Engineer: What are the target and the starting design, and how do they sit together?
The target is a PPOX class F420-dependent oxidoreductase from the Terrabacteria group: MSEADKSTGETPAARVDPPSSHVDLLERPIFAHLATVRPDGWPLSNPMWFLWEPGEGVIKLTHTTARHTYGNLQREPRVALSMADPEDPYRYLQVRGVVEAVERDPVGAFYQVLQLRYRGHASEVKDRDVRVVLTVRPVAFRAWPRETVPRG
The starting design is a 63-residue minibinder: MTPYQLLVKLAGGDEKIAREAFKRGVKEFNRISKTEKHNGRPFTYKEMKKVFLEELAKVLAEQ

Co-folded model of the target and the binder:
């Protein structure tokens, strides 16, 4: 007899990959809206810079240890992300994920990588001592719109 | 693994080497950003990884 504490995604036959139709929304420097759960059960949604790492299949974001989002993730690591095409608000990618790692970044290096990715230049990271890197492992992707059948 | 974590790994865990390579890479990107050809556009993940690894190779060769 064993305590089979299995991950919620253990049942699917295949690893979760982003749909090819929307993988560009992970590769482009657009905002992802991160949804977390507060202590009182209310949702919280924040726009975030992120980095898709296709080799590992994870999404990385940065936060500080003092932000409310960080505290919410310590209590409830299940999160959602939404990335919309800035040129077409009806085209977007939803991610259901789990924060599987929170690692200190005292050099501030990951924030500077995001600065290069989003702003094209990097500057001093004054809050590096409280910076962390969040690693989100996707367990599901949903792409919108789905493949459509032409009308008539 | 973040690009910085990759530099540390490839430097055999030597963070002094990794920090130098990272610093040089950031400096190079900030220089490129100011050129007419680039004019401040965002860098791709592949571009960043390529330059950081090139700077690591230079730092390692100086050891």
């Amino acid at each position: 007899m064993s305590e089979a504490d299995k991950s919620t995604g253990e049942t699917p036959a295949a690893r979760v990959d982003p749909p090819s139709s929307h993988v560009d929304l992970l590769e482009r420097p657009i905002f992802a809206h991160l949804a977390t759960v507060r202590p009182d059960g209310w949702p919280l949604s924040n726009p975030m810079w992120f980095l898709w790492e296709p080799g590992e299949g994870v999404i990385k974001l940065t936060h500080t240890t003092a932000r409310h989002t960080y505290g919410n993730l310590q209590r409830e690591p299940r999160v959602a992300l939404s990335m919309a095409d800035p040129e077409d608000p009806y085209r977007y990618l939803q991610v259901r994920g789990v924060v599987e790692a929170v690692e200190r970044d005292p050099v501030g290096a990951f924030y500077q990588v995001l600065q290069l990715r989003y702003r094209g230049h990097a500057s001093e990271v004054k809050d590096r001592d409280v910076r962390v890197v969040l690693t989100v492992r996707p367990v599901a992707f949903r792409a919108w719109p789905r493949e459509t059948v032409p009308r008539g | 693994m973040t690009p910085y974590q990759l530099l540390v790994k490839l430097a055999g865990g030597d963070e002094k080497i990794a920090r130098e390579a990272f610093k040089r890479g950031v400096k190079e990107f900030n220089r490129i950003s100011k050129t007419e050809k680039h004019n401040g556009r965002p860098f791709t993940y592949k571009e960043m990884k390529k330059v950081f690894l090139e700077e690591l190779a230079k730092v390692l060769a100086e050891q």

Analyst: All structures and outcomes here are computed predictions, not measurements. The binder's three helices gather around a target helix, with binder Phe22, Phe29 and Met48 covering the target's Ala109, Val113 and Leu116. Binder Asn30, Ser33 and Phe43 hydrogen-bond to the target backbone, while binder Tyr45 rests on the target's Leu51.

Engineer: Each design mutates the best binder so far. What about lysine in place of Arg41 and glycine in place of Pro42?

Analyst: Computed binding goes up, and both mutations stay. In this binder loop, position 41 grazes the target's Gly120 either way. Pro42 lies against target Pro29 and Tyr118, whereas glycine only skims Leu116, Arg117 and Gly120. Binder Tyr45 gains target Pro54, so a more flexible loop may let its neighbours settle.

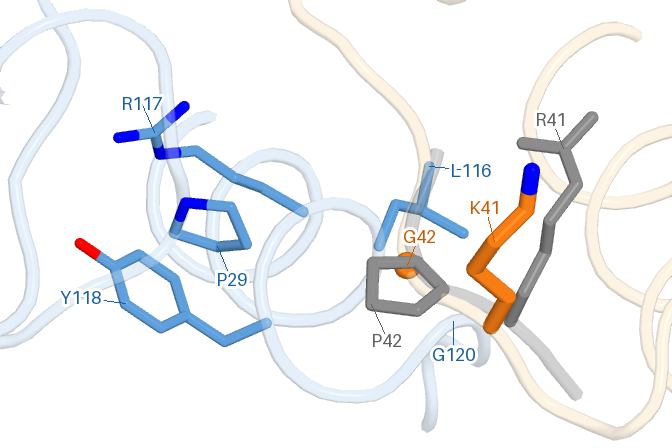
Lys41 and Gly42 near target Pro29, Leu116 and Gly120, with old side chains gray, new ones orange and target residues blue. Here and below, any dashes link polar atoms that lie close in one sampled model; some don't hold up in repeat predictions, and the text doesn't count them.

Engineer: Phenylalanine in place of Pro3, with glutamine in place of Arg19?

Analyst: The pair is predicted to be helpful and is carried forward. Phe3, in the first helix, keeps proline's contact with target Val113 and may offer it more hydrophobic surface. Gln19 brushes target Val107, where arginine has no stable partner. Their contributions can't be separated.

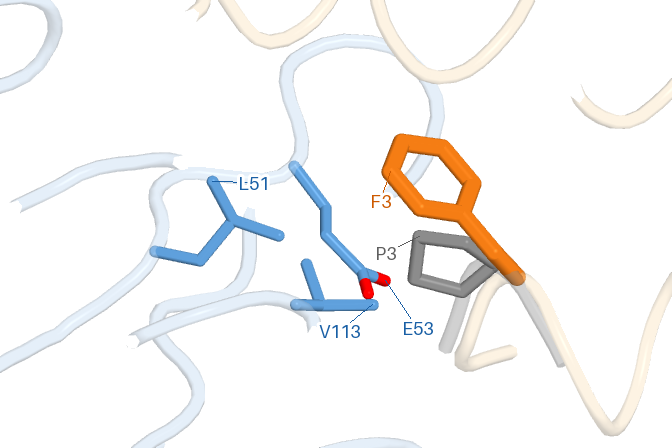
Phenylalanine in place of Pro3, with target Leu51, Glu53 and Val113.

Engineer: Leucine in place of Ser33 and phenylalanine in place of Tyr45?

Analyst: Predicted affinity is far lower, with no reliable placement on the target. Both mutations remove a hydroxyl. Ser33 hydrogen-bonds to the backbone of target Gly120, which leucine's side chain cannot do, and Tyr45 lies against target Leu51, Glu53 and Pro54.

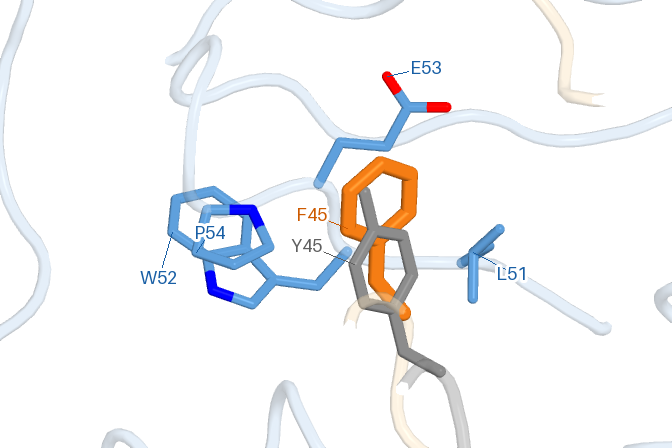
Phenylalanine in place of Tyr45, beside target Leu51, Glu53 and Pro54.

Engineer: Histidine in place of Met1, plus tryptophan in place of Met48?

Analyst: Computed binding drops steeply, and the binder's position becomes uncertain. Met1 bonds to target Glu56 through its backbone, which histidine shares. Met48, in the third helix, fits against target Val113 and Leu116, where a rigid double ring may be too bulky.

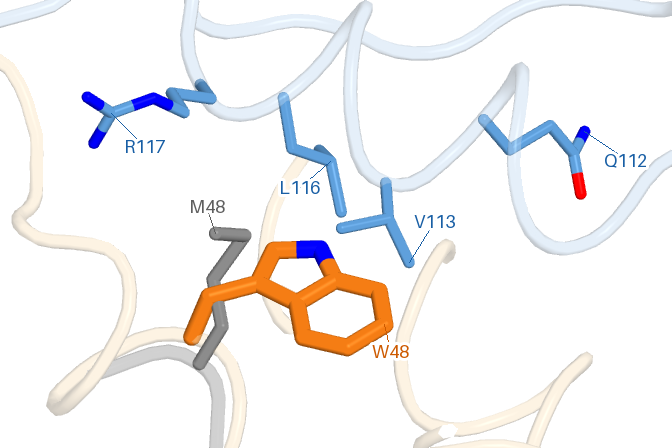
Tryptophan in place of Met48, overlaid on the earlier pose near target Val113 and Leu116.

Engineer: Leucine in place of Phe29 and aspartate in place of Phe43?

Analyst: Together they are predicted to be very harmful. Leu29 still meets target Leu116. Asp43, however, loses phenylalanine's packing on target Leu116 and Gly120, along with the backbone hydrogen bond to Leu116. A small charged group is probably a poor cover for that hydrophobic spot.

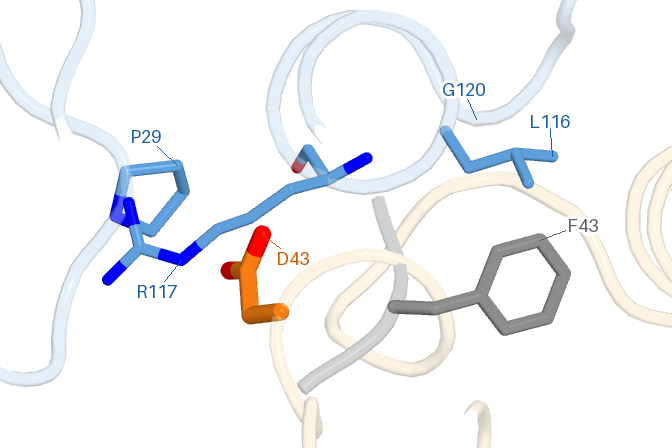
Aspartate in place of Phe43, with target Pro29, Leu116, Arg117 and Gly120.

Engineer: Glycine in place of Phe22, with alanine in place of Ser33?

Analyst: Predicted affinity falls sharply, and no dependable pose emerges. Glycine removes the ring covering target Ala109, Gln112 and Val113, and may loosen the binder's second helix. Alanine lacks serine's hydroxyl for bonding to target Gly120.

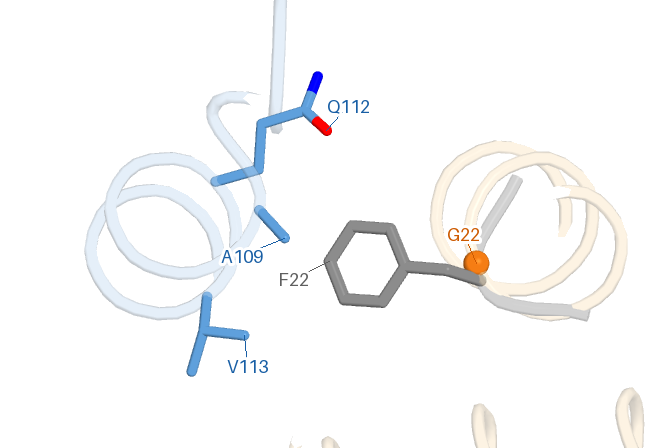
Glycine in place of Phe22, overlaid on the earlier pose by target Ala109, Gln112 and Val113.

Engineer: Methionine in place of Phe22 and leucine in place of Val26?

Analyst: Computed binding goes down a long way. Met22 keeps only Ala109 of the ring's target partners. Leu26 presses on target Gln112 and Leu116, which valine merely grazes, but that apparently doesn't compensate. Binder Asn30 also stops packing against target His121.

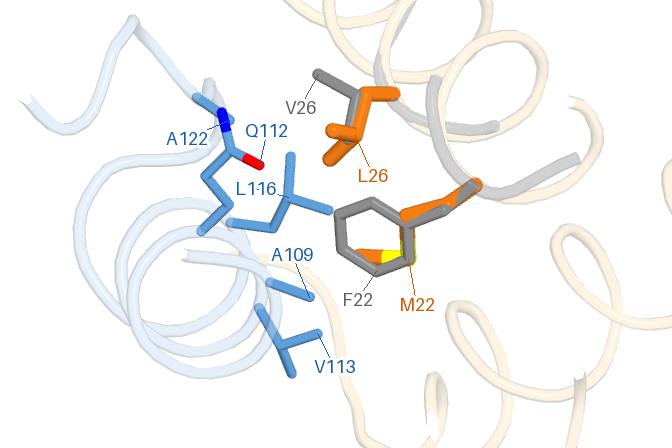
Met22 and Leu26 facing target Ala109, Gln112, Val113 and Leu116.

Engineer: Glutamine in place of Asn30, with methionine in place of Tyr45?

Analyst: This design has much lower predicted affinity. Gln30 keeps the bond to the backbone of target Ala122 but leaves His121, and binder Ser33 loses its bond to target Gly120, perhaps because the longer amide shifts the helix. Met45 holds target Leu51 but trades Glu53 and Pro54 for Val113.

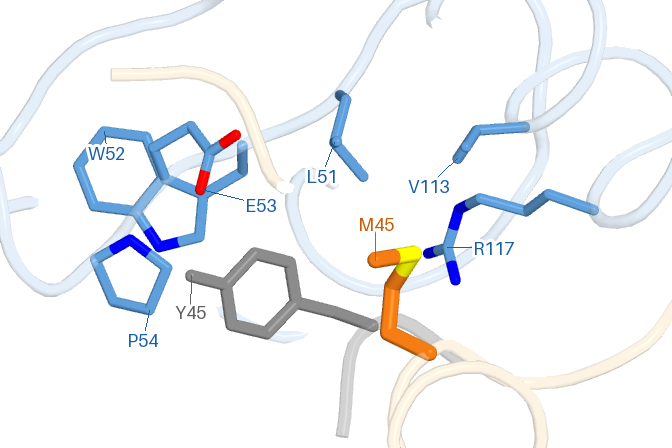
Methionine in place of Tyr45, among target Leu51, Glu53, Pro54 and Val113.

Engineer: Tyrosine in place of Gly42 and glutamate in place of Phe52?

Analyst: They are predicted to be highly harmful, leaving no trustworthy pose. Both original residues touch the target only lightly. Tyrosine may crowd the binder loop, while glutamate would put a charge near the target's hydrophobic Val113 and Leu116.

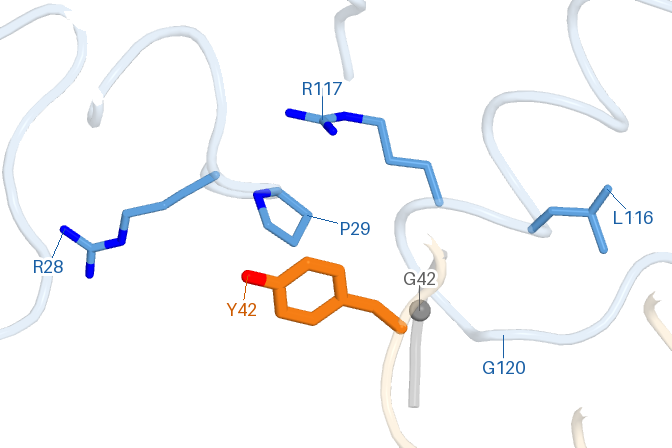
Tyrosine in place of Gly42, overlaid on the earlier pose near target Pro29, Leu116 and Gly120.

Engineer: Aspartate in place of Thr2, plus leucine in place of Gly42?

Analyst: Computed binding is much weaker. Asp2 keeps target Phe110 and gains a backbone bond to Glu53, but loses threonine's packing on Lys60 and Val133. Leu42 reaches target Pro29 and Arg119, while binder Phe43 loses its backbone bond to target Leu116, suggesting a displaced loop.

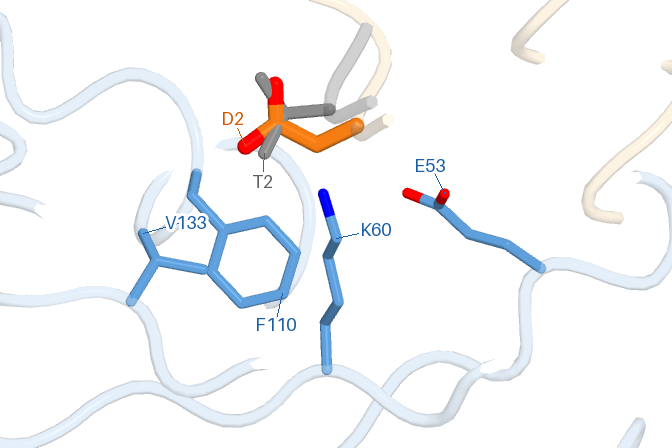
Aspartate in place of Thr2, with target Glu53, Lys60, Phe110 and Val133.

Engineer: Aspartate in place of Phe43 again, now with methionine in place of Phe52?

Analyst: Predicted affinity is far lower, and the binder has no settled position. Phe52 only skims the target, whereas Phe43 covers target Leu116 and Gly120. Both Asp43 designs fare badly, which points to that mutation without isolating it.

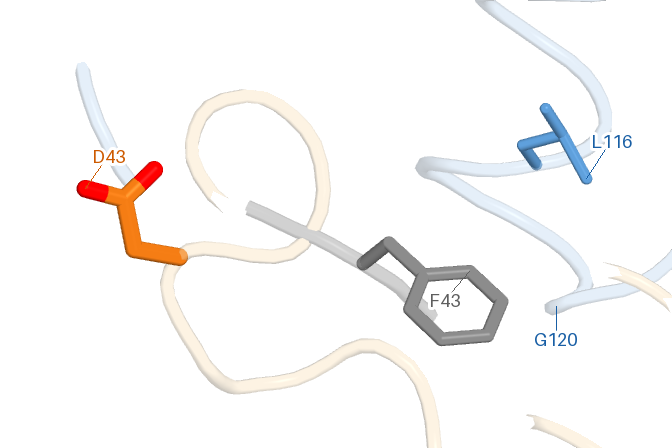
Aspartate in place of Phe43, overlaid on the earlier pose at target Leu116 and Gly120.

Engineer: Leucine in place of Phe29 again, with arginine in place of Tyr45?

Analyst: Computed binding goes up, making this the best design so far. Leu29 preserves the contact with target Leu116. Arg45 packs against target Leu51 and Pro54 as tyrosine does, and adds a salt bridge to Glu53. A long stem with a positive tip seems to suit this partly hydrophobic, partly acidic patch. Binder Phe52 also settles onto target Val113.

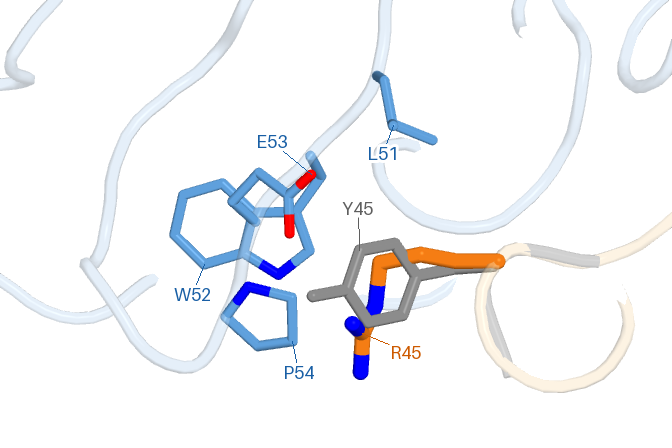
Arginine in place of Tyr45, beside target Leu51, Glu53 and Pro54.

Engineer: Phenylalanine in place of Leu29 and aspartate in place of Arg45?

Analyst: The combination is predicted to be harmful. Position 29 touches target Leu116 either way. Asp45 forms a salt bridge with target Arg117 but abandons Leu51, Pro54 and Glu53, so a charge pair alone may not replace arginine's packing.

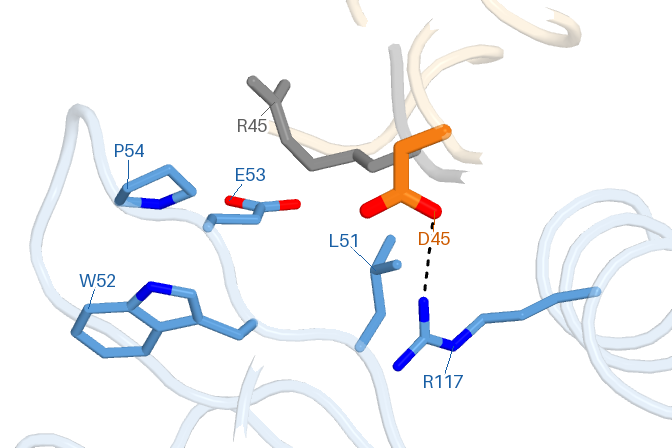
Aspartate in place of Arg45, with target Leu51, Glu53, Pro54 and Arg117.

Engineer: Tyrosine in place of Gly40, with phenylalanine in place of Arg45?

Analyst: Predicted affinity is lower. Gly40 skims target Arg119 and Gly120, while tyrosine finds no lasting partner. Phe45 packs against target Leu51, Glu53 and Pro54 but cannot form the salt bridge, a plausible part of the cost.

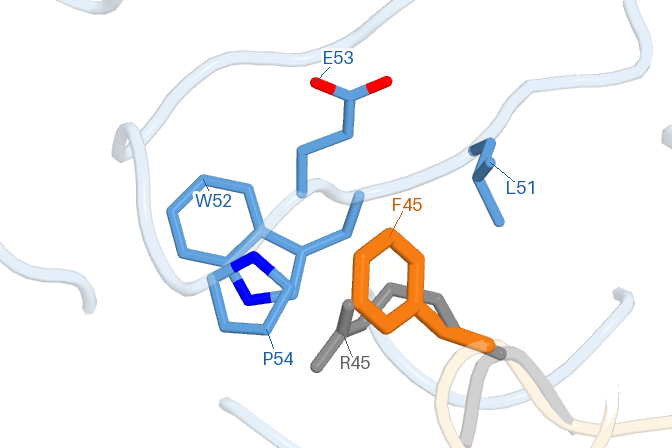
Phenylalanine in place of Arg45, near target Leu51, Glu53 and Pro54.

Engineer: Alanine in place of Phe22 and serine in place of Asn30?

Analyst: Computed binding goes down heavily. Ala22 loses all of the ring's steady contacts. Ser30 gives up asparagine's hydrogen bonds to target His121 and the Ala122 backbone. Both side chains are probably too short to reach.

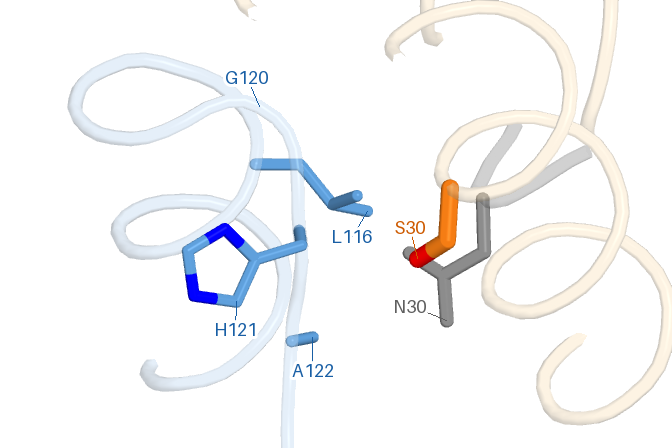
Serine in place of Asn30, by target Gly120, His121 and Ala122.

Engineer: Leucine in place of Phe22, plus alanine in place of Leu29?

Analyst: Here predicted affinity is lower. Like methionine, Leu22 keeps target Ala109 but loses Gln112 and Val113, suggesting that a flat ring spans this surface better. Ala29 still touches target Leu116, though with less side chain to bury.

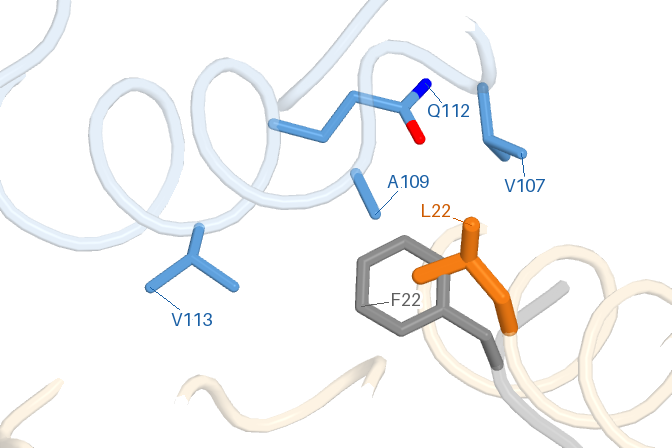
Leucine in place of Phe22, with target Ala109, Gln112 and Val113.

Engineer: Tyrosine in place of Phe22 and tryptophan in place of Leu29?

Analyst: These are predicted to be severely harmful, with no credible pose. Tyrosine adds a hydroxyl near target Ala109 and Val113, and tryptophan adds bulk by target Leu116. Either might disturb the fit.

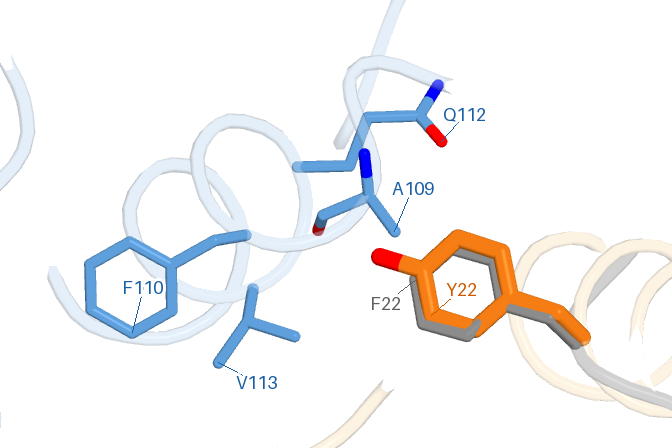
Tyrosine in place of Phe22, overlaid on the earlier pose near target Ala109, Gln112 and Val113.

Engineer: Aspartate in place of Thr2, with tryptophan in place of Phe22?

Analyst: Computed binding goes down. Trp22 retains target Ala109 and Val113 and hydrogen-bonds to Gln112. Asp2, though, loses target Phe110 and Val133, and binder Gln5 loses its bond to target Glu103. The cost may therefore lie at the binder's N-terminus.

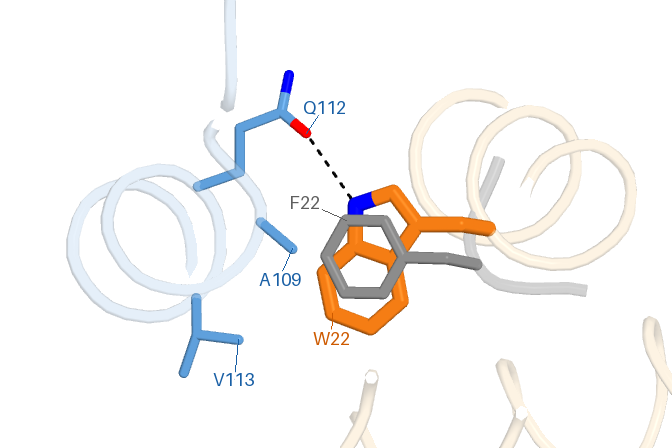
Tryptophan in place of Phe22, facing target Ala109, Gln112 and Val113.

Engineer: Arginine in place of both Met1 and Tyr4?

Analyst: Predicted affinity is lower. Arg1 keeps the backbone bond to target Glu56 without adding a salt bridge. Arg4 holds target Ala109 but loses Val107, a hydrophobic contact that tyrosine's ring probably serves better.

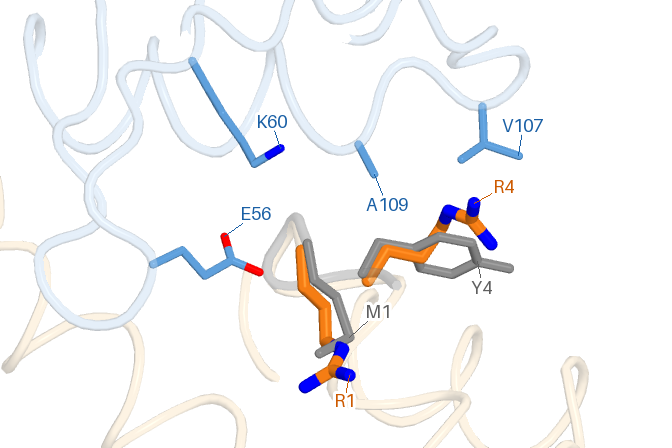
Arg1 and Arg4 with target Glu56, Lys60, Val107 and Ala109.

Engineer: Which design is best overall?

Analyst: The one carrying Phe3, Gln19, Leu29, Lys41, Gly42 and Arg45, whose predicted affinity is far higher than the starting design's.
Its sequence is: MTFYQLLVKLAGGDEKIAQEAFKRGVKELNRISKTEKHNGKGFTRKEMKKVFLEELAKVLAEQ

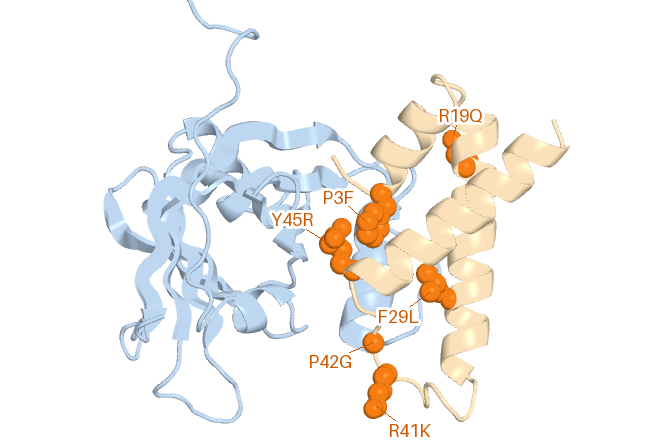
The final complex, with the target pale blue, the binder pale orange and side chains that differ from the start as orange spheres.

Engineer: What does this target want from a binder?

Analyst: The predictions favor hydrophobic cover along its helix, from Ala109 to Leu116, supplied by binder Phe3, Tyr4, Phe22, Leu29, Phe43 and Met48. At the edges, they favor Asn30 and Ser33 bonding to the target's loop from Gly120 to Ala122, Thr2 against target Phe110 and Val133, and Arg45 packing on target Leu51 while pairing with Glu53. Mutations come in pairs, so individual blame is inferred, but the predictions argue against non-aromatic residues at binder position 22, aspartate at 2, 43 or 45, and bulky replacements at 42 or 48.